The target was the PpiC domain of the chaperone SurA from Shewanella sp. Its binding site spanned a strand surface bearing histidine and hydrophobic side chains, a short helical stretch and the neighbouring loops.

Target sequence: IEEVRARHILLKPSPILSEDRAKAMLEQFLKQIRSGEAKFEDLARQYSEDPGSATKGGELGWAEPSIYVPEFAQTLNSLSPDQISEPFRTTHGWHITQLEE

Starting nanobody (VHH) sequence: QVQLVESGGGLVQPGGSLRLSCVASGFSFEFFASLYMGWFRQAPGKEREGLSRILVGGDATTSYSDSVKGRFTISRDNAKNTVYLQMNSLKPEDTAVYYCARRVSSSDSWEAYRYWGQGTQVTVSS

Predicted structure:
């Protein structure tokens, strides 16, 4: 119902990046973020394969969650402010997302 | 940050054609299931008018206002993150600044379009 501000990191499986490897990389990013060794925005700039948001630290702007693809919307609706999701899959690849507001 | 940049405006004679482009950055069309992009215009002294909208995150569902239906065609190229407005059979009353906009919710209200480009001028005169 309400618009939220979110960011994400996307890894797209390909002939050189398997499904399992993409998921494992995102799990490693989470560990680094939670330990304070890395920032979400820096990992997004360096690794995210979403060209529309990567250079902006993964920022997607304001949107009602329901207009995203279903798995993304479902994940956002399960998060509290500032919380970062576990890795999840959409038709576009593997993601982690953070609900910023 | 979300940015929309329109191009393709200019001066054209009545009956002529123009093709407007709107390049989006700061988001990718493909991550949305229900994202509409829209074209609007505002003529001097008039309220801003919605012309056409297209679903860019799923099926290419389109709709048109009665004032432009049959003359204007909205389309998209998701690989280029771009929306187009092909304007045919242009009339002097089509003279306006044309804006591209992104909807942020499922609402059909004007408040649902939060992100706007700076506009491109279209002038139809003999």
């Amino acid at each position: 119902i309400e618009e939220v501000r979110a960011r994400h990191i996307l890894l797209k499986p390909s002939p050189i990046l398997s499904e399992d490897r993409a998921k494992a990389m995102l799990e490693q990013f989470l560990k680094q973020i939670r330990s304070g060794e890395a920032k979400f925005e820096d990992l997004a700039r360096q690794y995210s394969e979403d060209p529309g948001s990567a250079t902006k630290g993964g920022e997607l702007g304001w949107a009602e969650p329901s207009i995203y693809v279903p798995e993304f919307a479902q994940t956002l609706n399960s998060l509290s402010p500032d919380q970062i999701s576990e890795p999840f899959r959409t038709t576009h690849g593997w993601h982690i997302t953070q609900l910023e507001e | 940050q979300v940015q929309l940049v329109e191009s393709g405006g200019g001066l054209v004679q009545p009956g002529g054609s123009l093709r407007l482009s709107c390049v989006a950055s700061g988001f990718s069309f493909e991550f949305f299931a229900s994202l509409y992009m829209g074209w609007f215009r505002q003529a001097p002294g008039k309220e801003r008018e919605g012309l056409s909208r297209i679903l860019v995150g799923g099926d290419a569902t389109t709709s048109y206002s009665d004032s432009v239906k049959g003359r204007f065609t909205i389309s998209r190229d998701n690989a280029k993150n771009t929306v187009y407005l092909q304007m045919n059979s242009l009339k002097p009353e089509d003279t306006a600044v044309y804006y591209c906009a992104r909807r942020v919710s499922s609402s059909d209200s004007w408040e649902a379009y939060r992100y706007w480009g700076q506009g491109t001028q279209v002038t139809v005169s003999s």

None of the binders was made or assayed; all structures and outcomes are predictions. Residues are numbered sequentially along each chain, not by an antibody scheme. Each mutant was built on and compared with the running best, initially the starting design.

The G26K replacement altered binder Gly26 in CDR1, whose backbone hydrogen-bonded to that of target Gly52. Under G26K, predicted affinity went down. The mutant had no reliable binding pose, but this close approach of backbones may depend on glycine's small size or flexibility.

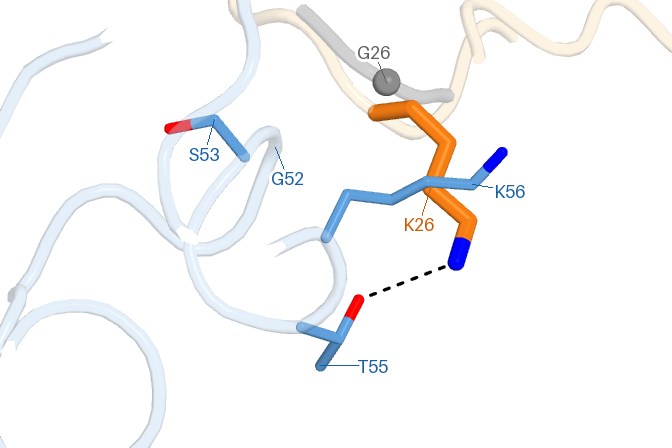
G26K near target Gly52, Ser53 and Lys56, with the old side chain gray, the new one orange and target residues blue. Throughout, dashed lines are the polar contacts of just the one model drawn; the text goes by what most predictions agree on, which may be fewer bonds.

E30N and V104F were introduced together. Binder Glu30 in CDR1 formed a salt bridge with target Lys12 and contacted His92, while binder Val104 in CDR3 lay against target Glu3 and Trp62 and bonded to the Glu64 backbone. The pair was predicted to be unfavorable for binding. No dependable complex emerged, and neither replacement could be singled out.

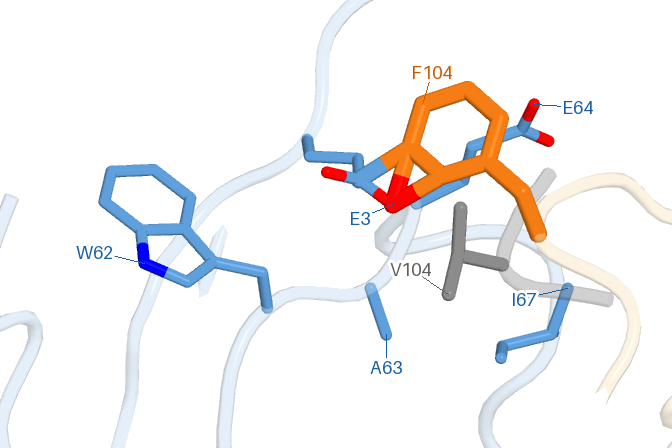
V104F beside target Glu3, Trp62 and Glu64.

F31S changed binder Phe31 in CDR1, which nestled among target His8, Leu10, Asp50, His92 and His95 and bonded to the Val69 backbone. According to the model, F31S likely diminished binding. Its contacts were unresolved, but serine probably could not fill the space left by the ring.

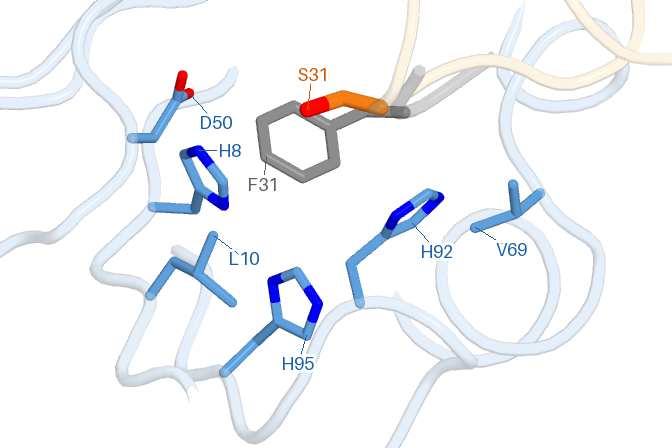
F31S laid onto the earlier design's pose, among target His8, Leu10, His92 and His95.

S28Y replaced binder Ser28, a CDR1 residue hydrogen-bonded to target Asp50. The model suggested that S28Y left affinity lower than before. The mutant could not be placed with confidence; tyrosine may hold its hydroxyl too far from the backbone to serve the same role.

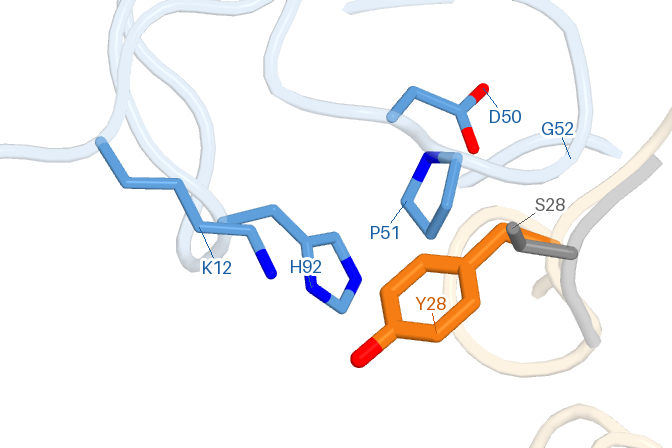
S28Y near target Asp50, Pro51 and Gly52.

R114M altered binder Arg114 in CDR3, which formed a salt bridge with target Glu3 and rested against Trp62. Under R114M, computed affinity fell. No clear pose was obtained, though losing the charge that complemented the glutamate was a plausible cause.

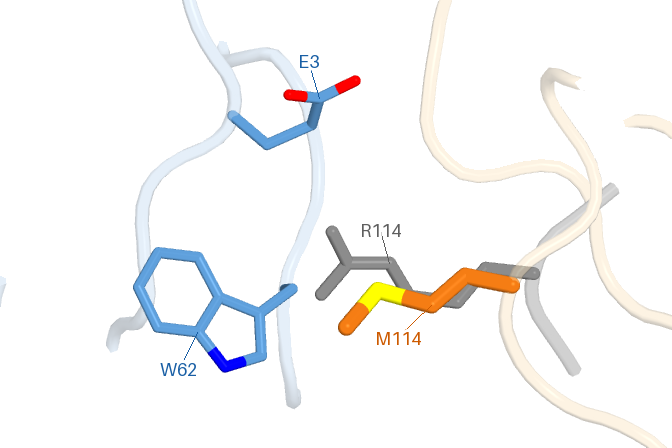
R114M beside target Glu3 and Trp62.

Another mutant combined S28T with R102F. Binder Ser28 hydrogen-bonded to target Asp50, and binder Arg102 in CDR3 to the backbone of target Trp62. The combination was modelled as unfavorable for binding, and its placement was uncertain. Phenylalanine's side chain cannot donate a hydrogen bond and threonine adds a methyl group, so either could have contributed.

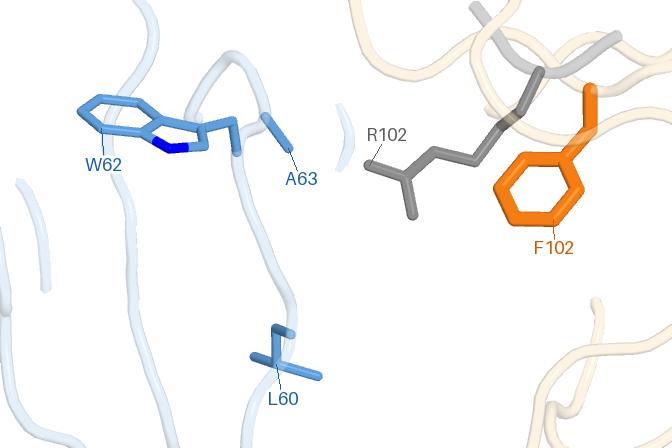
R102F near target Leu60, Trp62 and Ala63.

A33V changed binder Ala33 in CDR1, whose backbone bonded to that of target Ile67. From what the model said, A33V likely weakened binding. No trustworthy contacts could be assigned, but a branched side chain may have crowded the backbone pairing.

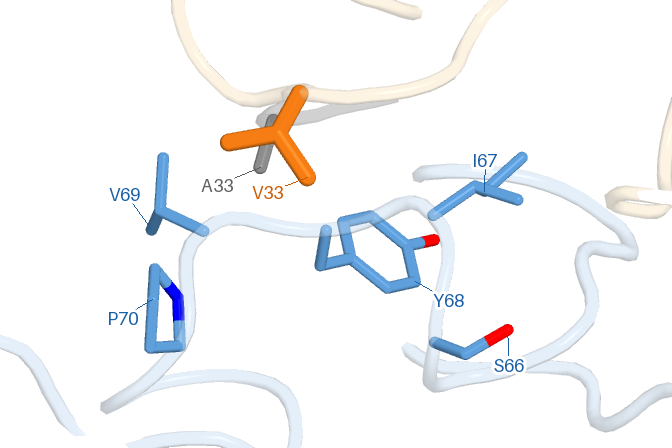
A33V beside target Ile67, Tyr68 and Val69.

F31H put histidine in place of binder Phe31, in the pocket lined by target Leu10, Asp50 and the histidines. The model suggested that F31H left affinity below that of the running best. The pose was again unresolved. Together with F31S, this implied that the pocket preferred a large nonpolar ring to a smaller or more polar group.

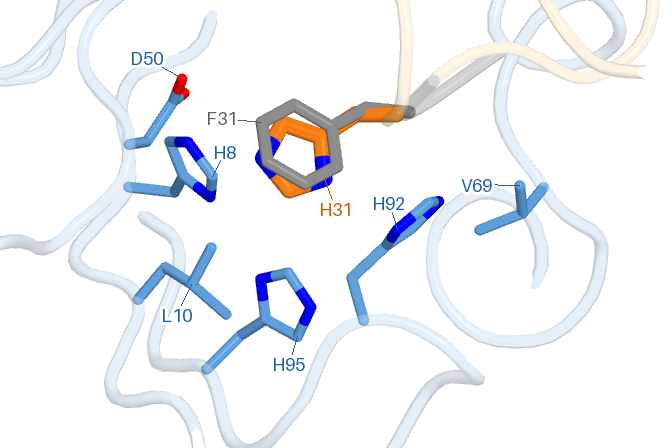
F31H among target His8, Leu10, Asp50, His92 and His95.

E30I was paired with F32Y in CDR1. Binder Glu30 engaged target Lys12 and His92, and binder Phe32 leaned on target Ile67 and Tyr68. Under these replacements, expected affinity went down. The complex was poorly defined, and this mutant alone could not separate their effects.

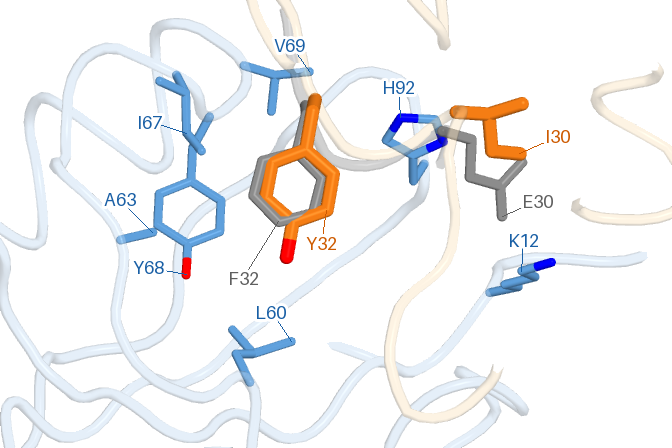
F32Y and E30I with target Lys12, Ile67, Tyr68 and His92.

A33S and S34G changed adjacent CDR1 residues. Binder Ala33 and Ser34 both made backbone hydrogen bonds with target Ile67, and Ser34 also lay against it. The pair was predicted to be favorable for binding and became the running best. The backbone bonds persisted, and binder Ser33 added a hydrogen bond to the backbone of target Tyr68, while binder Gly34 gave up the packing contact. The new bond, greater backbone freedom or both may have helped.

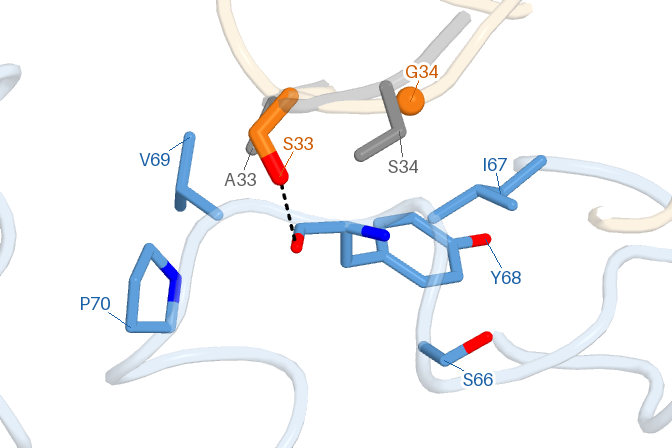
A33S and S34G beside target Ile67, Tyr68 and Val69.

On this background, F32Y alone modified the binder ring that rested on target Ile67 and Tyr68. According to the model, it likely diminished binding greatly. No credible pose remained. Because tyrosine adds only a hydroxyl, the site probably lacked room or a polar partner for that group.

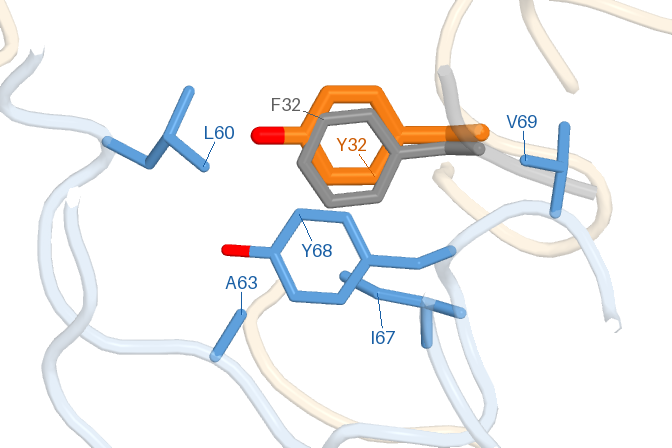
F32Y among target Leu60, Ala63, Ile67 and Tyr68.

F32Y was then combined with A60S. Binder Phe32 touched target Ile67 and Tyr68, whereas binder Ala60 in CDR2 had no persistent contact. The model suggested that the pair left affinity far lower than before. The interface was unresolved, and F32Y alone seemed sufficient to explain the loss.

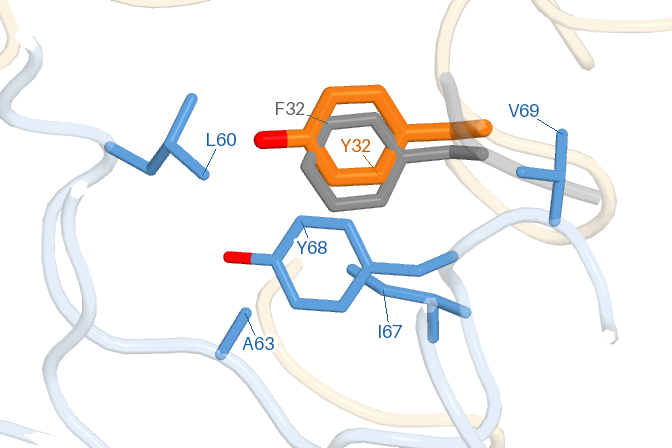
F32Y near target Ile67, Tyr68 and Val69.

A further mutant joined F32Y with G34S, altering the same ring contact and restoring serine where binder Gly34 bonded to the backbone of target Ile67. Under this pair, predicted affinity dropped sharply. No reliable pose was found, so the serine apparently did not compensate for the tyrosine.

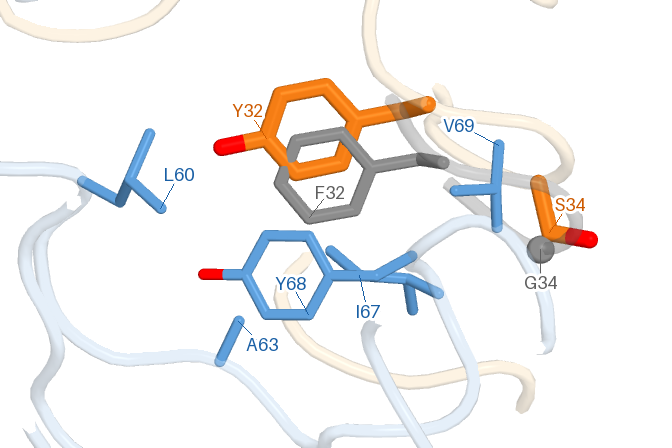
F32Y and G34S near target Ala63, Ile67 and Tyr68.

L35Y replaced binder Leu35 in CDR1, which sat against target Ile67 in the running best. It was computed to be strongly unfavorable for binding. New contacts could not be established, but a larger, rigid ring may have fitted this aliphatic contact poorly.

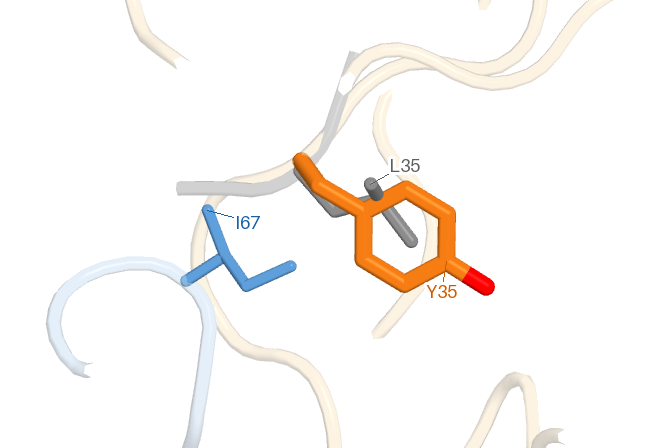
L35Y beside target Ile67.

E30I was next made alone. In the running best, binder Glu30 lay against target His92 and shared a backbone-mediated hydrogen bond with it, but no longer paired with target Lys12. From what the model said, E30I likely enhanced binding, and it was carried forward. Binder Ile30 kept the His92 interactions, and binder Ser33 gained contact with target Val69. Isoleucine may have covered the histidine without the cost of burying an unpaired charge. This pointed to F32Y as the liability in their earlier pairing, although the backgrounds differed.

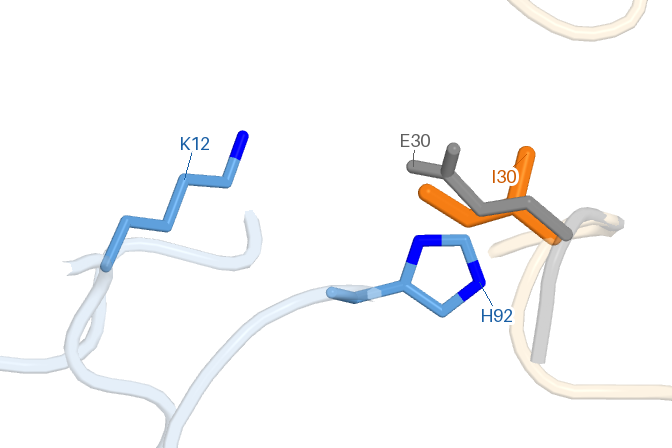
E30I near target Lys12 and His92.

R103T changed binder Arg103 in CDR3, which only grazed target Ile67. The model suggested that R103T left affinity higher than before, and this mutant became the running best. Thr103 itself made no lasting contact. Binder Ser25 gained a hydrogen bond to target Lys56, while binder Arg102 and Ser106 lost theirs to target Leu60 and Glu64, respectively. These mixed shifts did not clearly explain the gain.

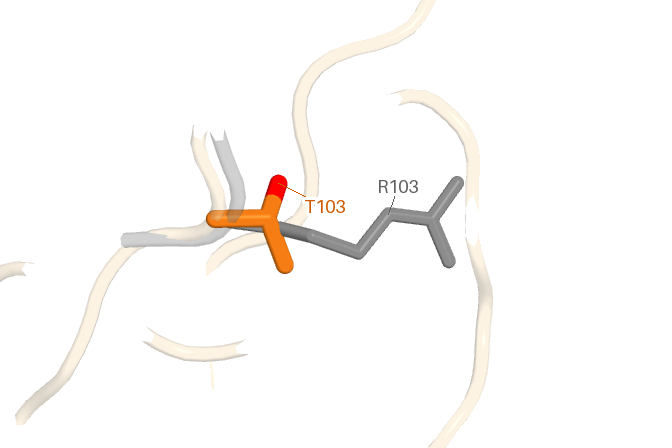
R103T, with no target residue close enough to be drawn.

S105Y replaced binder Ser105 in CDR3, which rested against target Glu64. Under S105Y, predicted affinity fell steeply. Binder Tyr105 instead lay against and hydrogen-bonded to target Glu3. Binder Ser106 regained a backbone bond to target Glu64, but binder Ser25 lost its bond to target Lys56. The bulky ring may have shifted the binder at a cost that its new contacts did not repay.

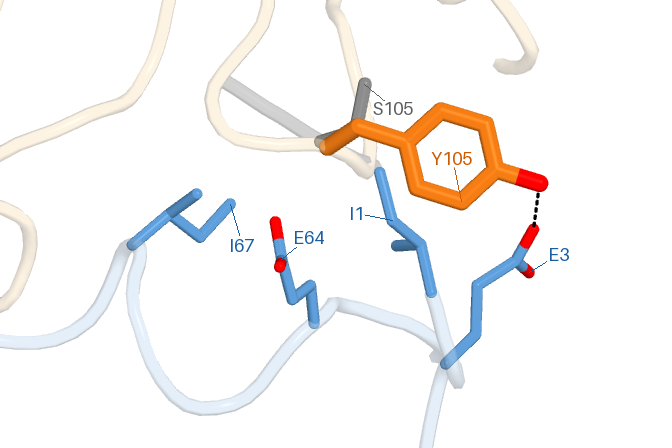
S105Y near target Ile1, Glu3, Glu64 and Ile67.

The best design overall carried E30I, A33S, S34G and R103T. It was predicted to bind far better than the starting design, and its interface was modelled with moderate confidence.

Final sequence: QVQLVESGGGLVQPGGSLRLSCVASGFSFIFFSGLYMGWFRQAPGKEREGLSRILVGGDATTSYSDSVKGRFTISRDNAKNTVYLQMNSLKPEDTAVYYCARTVSSSDSWEAYRYWGQGTQVTVSS

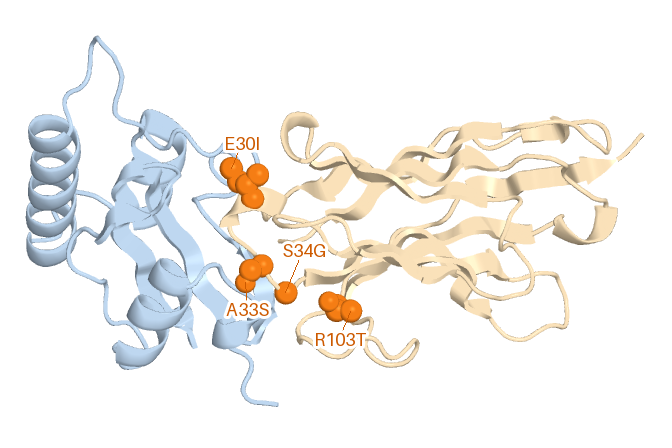
The final complex, with the target pale blue, the binder pale orange and side chains that differ from the start as orange spheres.

Overall, the predictions favored an interface carried largely by CDR1. Its nonpolar contacts came from binder Phe31 in the histidine-lined pocket, binder Phe32 and Leu35 around target Ile67, and binder Ile30 against target His92. Small residues suited the close hydrogen-bonding positions: glycine at binder position 26, serine at 28, and serine with glycine at 33 and 34, which were favored as a pair. In CDR3, the preferred binder kept Arg114 opposite target Glu3, Arg102 and Tyr115 bonded to the backbone of target Trp62, and compact Val104 and Ser105 beside target Glu64, with threonine at 103. The predictions argued against tyrosine at binder positions 28, 32, 35 and 105, polar substitutes for Phe31, lysine at 26, valine at 33 and loss of the arginine at 114.